# Fitting a minibinder to a DinB family protein

A histidine in one of the helices of this target, a DinB family protein from Xanthocytophaga, sits where two helices of a 63-residue minibinder meet its surface. All structures and outcomes here are computer predictions, and no binding has been measured.

Target: MYTFSEIKIALSESLAKIEQFIQTVSPTILHAKPTVKWSIAEELFHLISSDMGSAQAFCQSVARLRETKHILRNYNEIVAEYREKYATGGIVIPTHLVPDEETHNRQQMQFLDDFSRAASALQQSLSTWTEDILDLFTVWKHPLLGPVTAREMLFFTIFHNRHHLASMQAKQTYLENNAKM

Starting binder: RRLSRFEFIIEFFQLFFQFQNEFDDKGITQEDENELFKEVRKLYKKGKVSNPEEIFEAFLSKI

Modelled complex:
Amino acid sequence: MYTFSEIKIALSESLAKIEQFIQTVSPTILHAKPTVKWSIAEELFHLISSDMGSAQAFCQSVARLRETKHILRNYNEIVAEYREKYATGGIVIPTHLVPDEETHNRQQMQFLDDFSRAASALQQSLSTWTEDILDLFTVWKHPLLGPVTAREMLFFTIFHNRHHLASMQAKQTYLENNAKM
Amino acid sequence: RRLSRFEFIIEFFQLFFQFQNEFDDKGITQEDENELFKEVRKLYKKGKVSNPEEIFEAFLSKI
């Protein structure tokens, strides 16, 4: 993906796949913990919170944003930088993105409703953005990536959606295989 | 009667982005943001969030 039109299609596809996953995940697997890792429900909380944050970043008035000063990064460069910095460790995880005990009380339909709201808000937040301004302003100082433009934030949001969907699907497969035993 | 954590997170992001430029100028770290989140959540749970902008302004004066 490269142009704003292509990015919007990729974002919409990434969001639709997550909605489909939530609709089909078994309630008995949703809260199961495979080891010391997050359950699917905990990972959904993190993902929904991140997509809500992305929506709010794009809802900012462009007039209040500061001009970009860094060299622009494409999708593959954003992904590579994130993975490199994540692998070196030492990051302080945002508390608002870490699941808490309230997460384990949420049911599948509540997660679907929450995610559908976040996805809708995120897609609507892009209505004031155009190709011409996607690279002109920084929308957020990302804890790993530093300052990001709207285009770079979209690349990260799409990657983050794809990453967590793959992670949750892997947990589902693991848990279904263990239930057969 | 507690509000959901998701409802609170939306309000937190709205306020954070409202003050983001001031936070950037002050060199806010992830640790600072986490402390702000905890403070706002505490006051929200007590029903004392009548002017959440003042909470963000007070936090800025501490850093």

That histidine is the target's H96. Each design mutates one binder residue and is compared with the parent, the best design so far.

## 1. R5Q

The binder's R5, in helix 1, lies against the target's F45, bonds to the V98 backbone and forms a salt bridge with D100. What happens with a neutral glutamine?

Result: R5Q is expected to help, and this design becomes the parent. Q5 keeps only a hydrogen bond to D100, and some contacts elsewhere disappear. The contacts do not explain the gain.

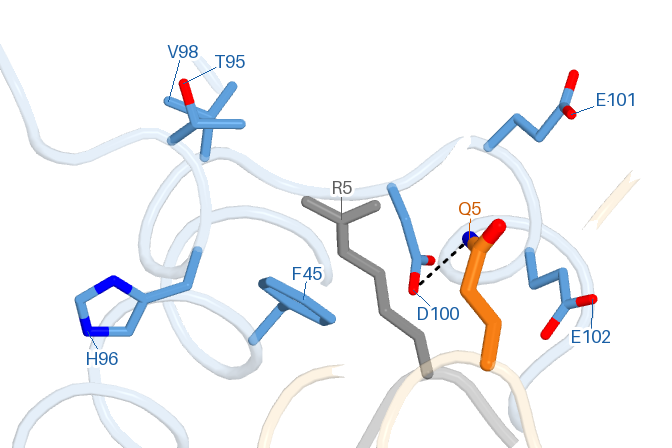
R5Q near the target's F45, V98 and D100, with the old side chain gray, the new one orange and target residues blue. Throughout, dashed lines are the polar contacts of just the one model drawn; the description keeps to bonds found in a majority of the models.

## 2. Q20E

Further along helix 1, Q20 hydrogen-bonds to the target's Q60 and V139 backbone and touches W140. Can a similarly shaped acid stand in?

Result: The design comes out far behind in the prediction. E20 loses the bonds and only grazes W140 and K141. Glutamate cannot donate hydrogen bonds as an amide does, which probably matters here.

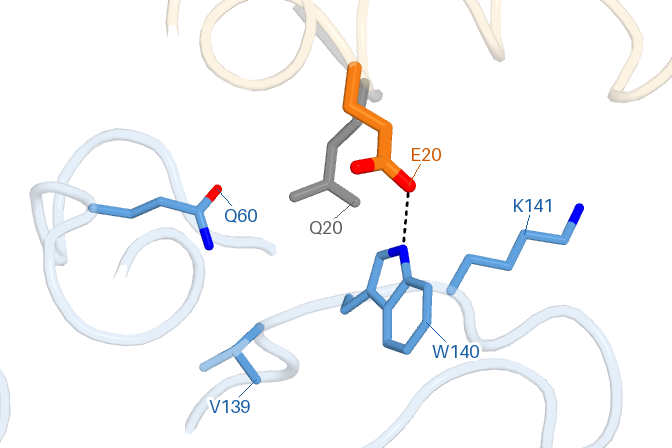
Q20E with the target's Q60, V139, W140 and K141.

## 3. I10F

I10 rests on the target's M52, and its backbone bonds to Q56. What does an aromatic ring do here?

Result: The prediction is about level, so the parent stays. F10 touches M52 and G53, while the binder's F6 loses the target's I48. The extra bulk seems tolerated but unrewarded.

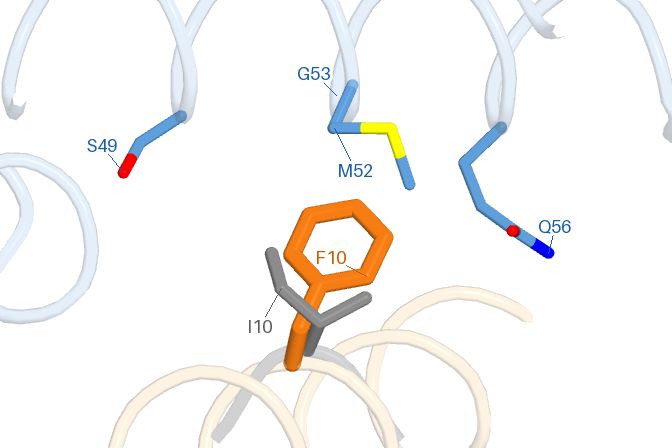
I10F with the target's M52, G53 and Q56.

## 4. N34L

In helix 2, N34 lies against the target's P94 and T95 and hydrogen-bonds to the backbone of I93 and T95. How does nonpolar leucine compare?

Result: N34L is expected to hurt badly. L34 touches V92 and P94, but the bonds are gone. This stretch of target backbone apparently needs a polar partner.

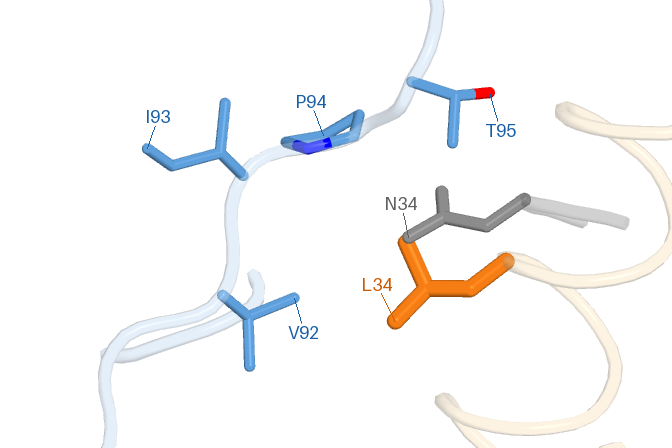
N34L with the target's V92, I93, P94 and T95.

## 5. E33Y

Next door, E33 only brushes the target's H96. What follows from placing a tyrosine there?

Result: The design comes out behind. Y33 both presses against H96 and hydrogen-bonds to it, while the binder's F6 loses the target's F45. Added contacts evidently do not guarantee a better prediction.

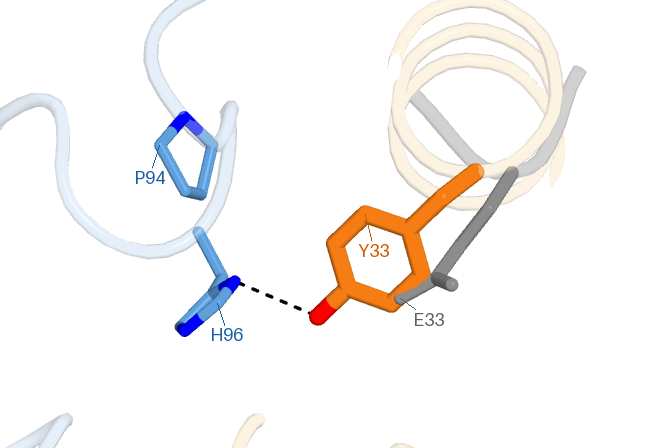
E33Y with the target's P94 and H96.

## 6. Q14K

Back in helix 1, Q14 makes only glancing contact with the target's Q56. Does lysine change anything?

Result: It comes out ahead in the prediction and is carried forward. K14 settles against Q56, although the binder's Q5 loses its bond to the target's D100. Lysine's long carbon chain may cover Q56 better.

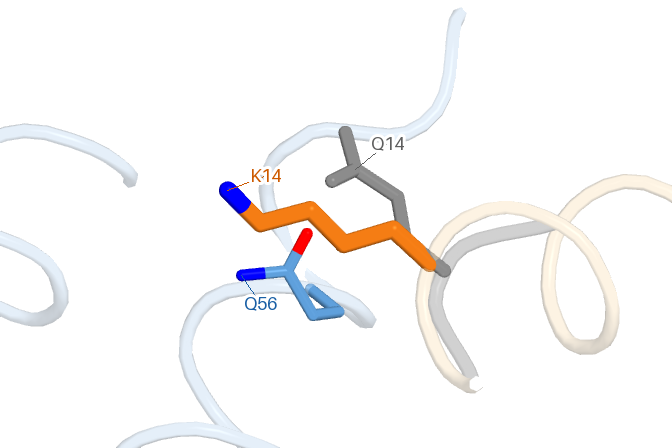
Q14K with the target's Q56.

## 7. F13H

F13 sits against the target's G53, Q56 and H96. How does a smaller, polar ring fare?

Result: F13H is expected to help, and joins R5Q and Q14K in the parent. H13 stays against H96 and hydrogen-bonds to both it and Q56. Its ring nitrogens likely satisfy polar neighbours that phenylalanine could only cover.

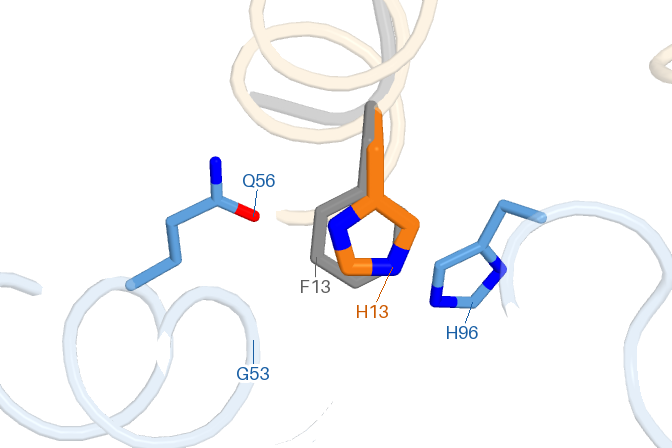
F13H with the target's G53, Q56 and H96.

## 8. Q5H

In this parent, Q5 touches the target's D100 and hydrogen-bonds to E101. What does histidine do at this position?

Result: The prediction puts it behind. H5 contacts F45 instead of those acids, and the binder's K45 loses its contact with E101 too. The stiff ring may fit poorly here.

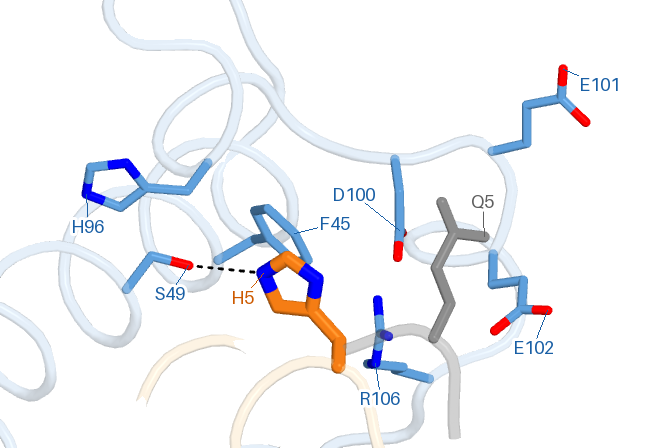
Q5H with the target's F45, D100 and E101.

## 9. R41K

R41, in helix 2, bonds to the target's backbone at T95 and V98 and lies against T95 and D100. Is lysine, with the same charge, equivalent?

Result: The swap is expected to hurt. K41 hardly reaches any of those residues. Arginine's longer reach and broad hydrogen-bonding tip probably count for more than charge alone.

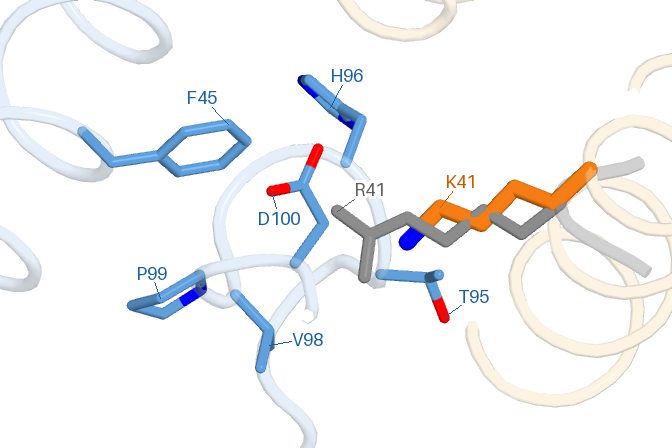
R41K with the target's T95, V98 and D100.

## 10. F37M

One turn away, F37 covers the target's T95 and H96. What happens with flexible methionine?

Result: The design falls far behind in the prediction. M37 keeps T95 but loses H96, and a bond between the binder's N34 and T95 also goes. The flat ring likely braces this patch.

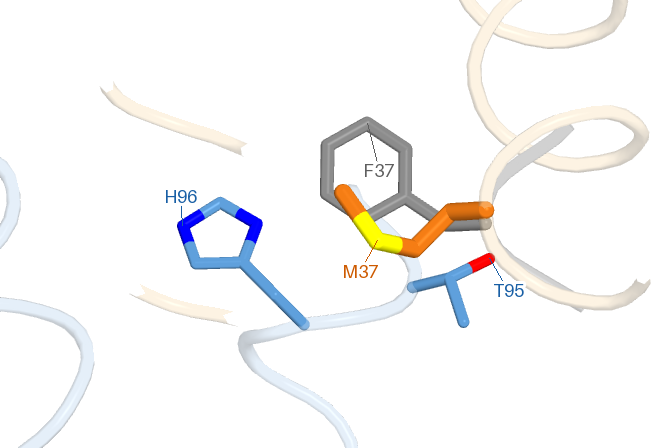
F37M with the target's T95 and H96.

## 11. F6R

F6, in helix 1, nestles against the target's F45, I48 and S49, with D114 nearby. How does arginine fare?

Result: F6R is expected to hurt. R6 keeps F45 and forms a salt bridge with D114, but leaves I48 and S49. The charge pair apparently cannot replace the ring's nonpolar packing.

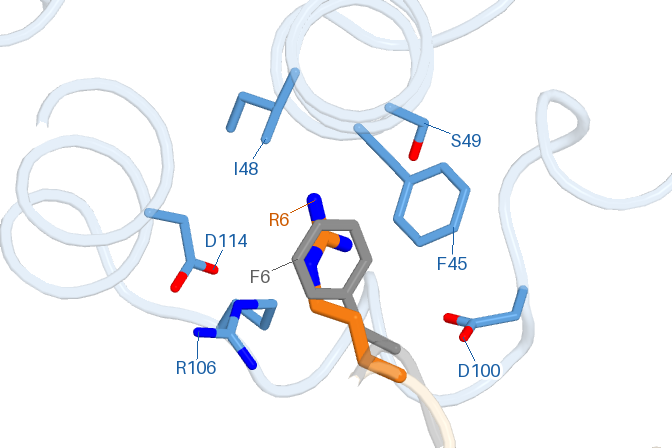
F6R with the target's F45, I48, S49 and D114.

## 12. I10T

I10 still touches the target's M52, with its backbone bonded to Q56. What about a smaller, polar threonine?

Result: Little change is predicted, and isoleucine stays. T10 preserves both interactions. Taken with I10F, this suggests a position tolerant of different sizes.

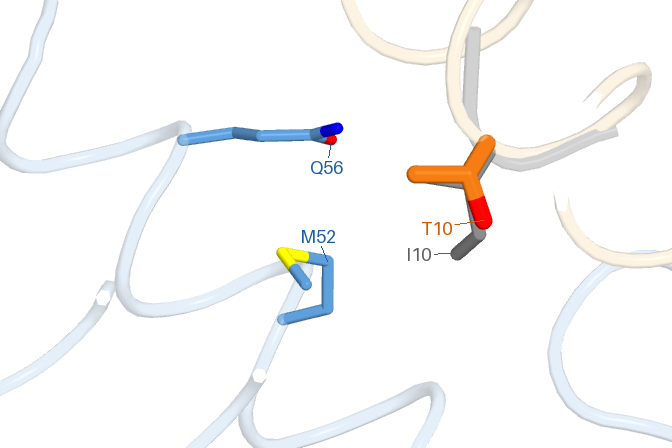
I10T with the target's M52 and Q56.

## 13. F17M

F17 lies among the target's Q56, A57, Q60 and W140. Can methionine fill this space?

Result: The two designs come out about even, and the parent is kept. M17 loses Q56 but retains the others. Nonpolar bulk seems sufficient here, unlike at binder position 37.

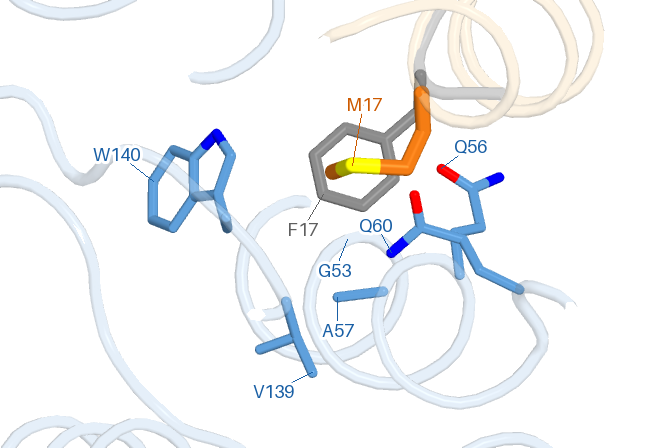
F17M with the target's Q56, A57, Q60 and W140.

## 14. E33R

E33 remains at the fringe of the target's H96. What does reversing its charge do?

Result: A large loss is predicted. R33 finds no stable partner on the target. Since tyrosine also comes out behind, the glutamate may matter through its charge or its effect on the binder's fold, though the contacts cannot settle this.

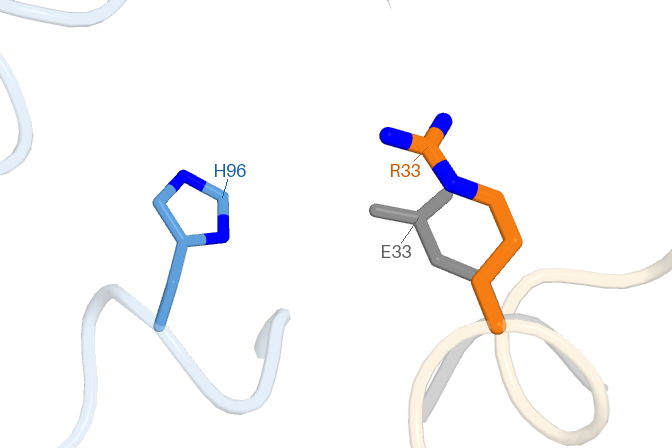
E33R with the target's H96.

## 15. Q5A

Q5 meets the target's D100 and E101. What if it is trimmed to alanine?

Result: The prediction hardly moves, so glutamine remains. A5 only skims D100 and E102. Glutamine's bond thus looks dispensable, and the poorer showing of arginine and histidine may reflect their bulk.

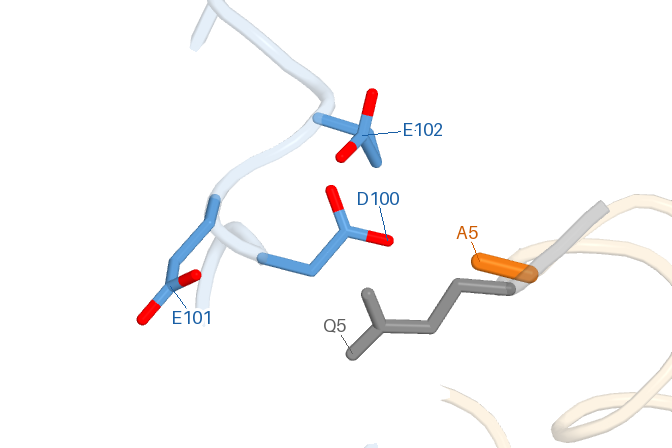
Q5A with the target's D100, E101 and E102.

## 16. Q18A

Q18, in helix 1, bonds to the target's R64 through its own backbone. Does its side chain matter?

Result: Q18A is expected to make little difference and is not adopted. A18 makes the same bond, which presumably needs no particular side chain.

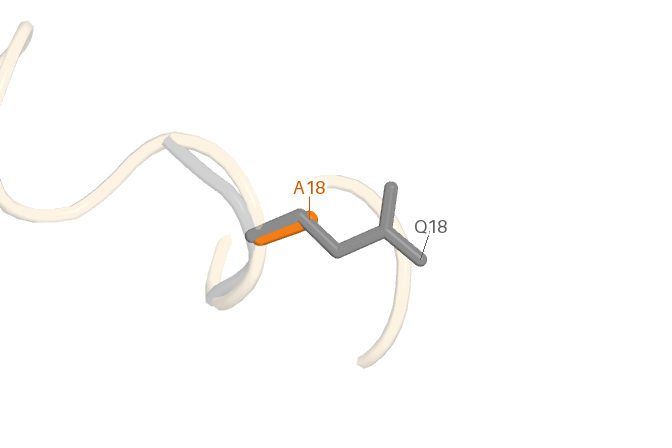
Q18A, with no target residue close enough to be drawn.

## 17. F6G

F6 contacts the target's F45, I48 and S49. What happens with no side chain at all?

Result: The design comes out behind in the prediction. G6 leaves that patch and merely grazes D100. As with F6R, lost packing is the likely cause, and glycine may also loosen the helix.

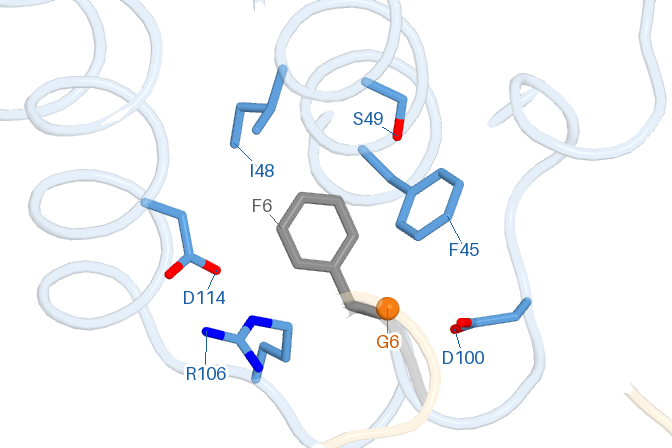
F6G with the target's F45, I48, S49 and D100.

## What this target wants

The best design carries R5Q, F13H and Q14K. It comes out far ahead of the start, with a confidently predicted interface.

Final binder: RRLSQFEFIIEFHKLFFQFQNEFDDKGITQEDENELFKEVRKLYKKGKVSNPEEIFEAFLSKI

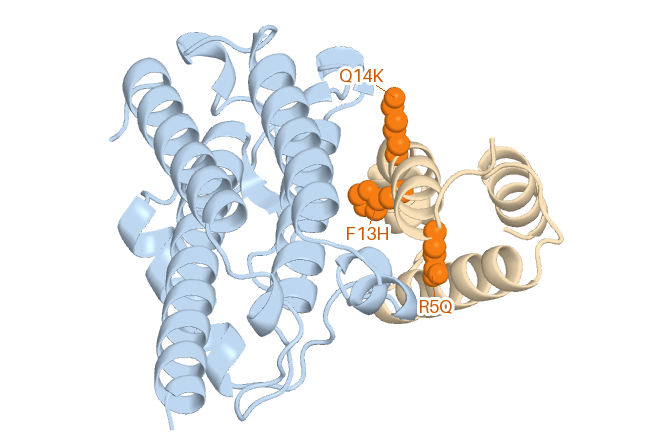
The final complex, with the target pale blue, the binder pale orange and the changed side chains as orange spheres.

On binder helix 1, the predictions favor phenylalanine at 6 against the target's F45 and I48, histidine at 13 between Q56 and H96, and lysine at 14 along Q56. They also favor nonpolar bulk at 17 beside W140 and an amide at 20 for Q60 and the V139 backbone. Position 5 does best with glutamine or alanine, while 10 and 18 tolerate the substitutions tried.

On helix 2, they favor asparagine at 34 and arginine at 41 to bond with the target's backbone between I93 and V98, with phenylalanine at 37 over T95 and H96. Glutamate is best kept at 33, despite its faint contact.

The largest predicted penalties mark what to avoid: an acid at binder position 20, a positive charge at 33, a nonpolar replacement at 34 and loss of the ring at 37.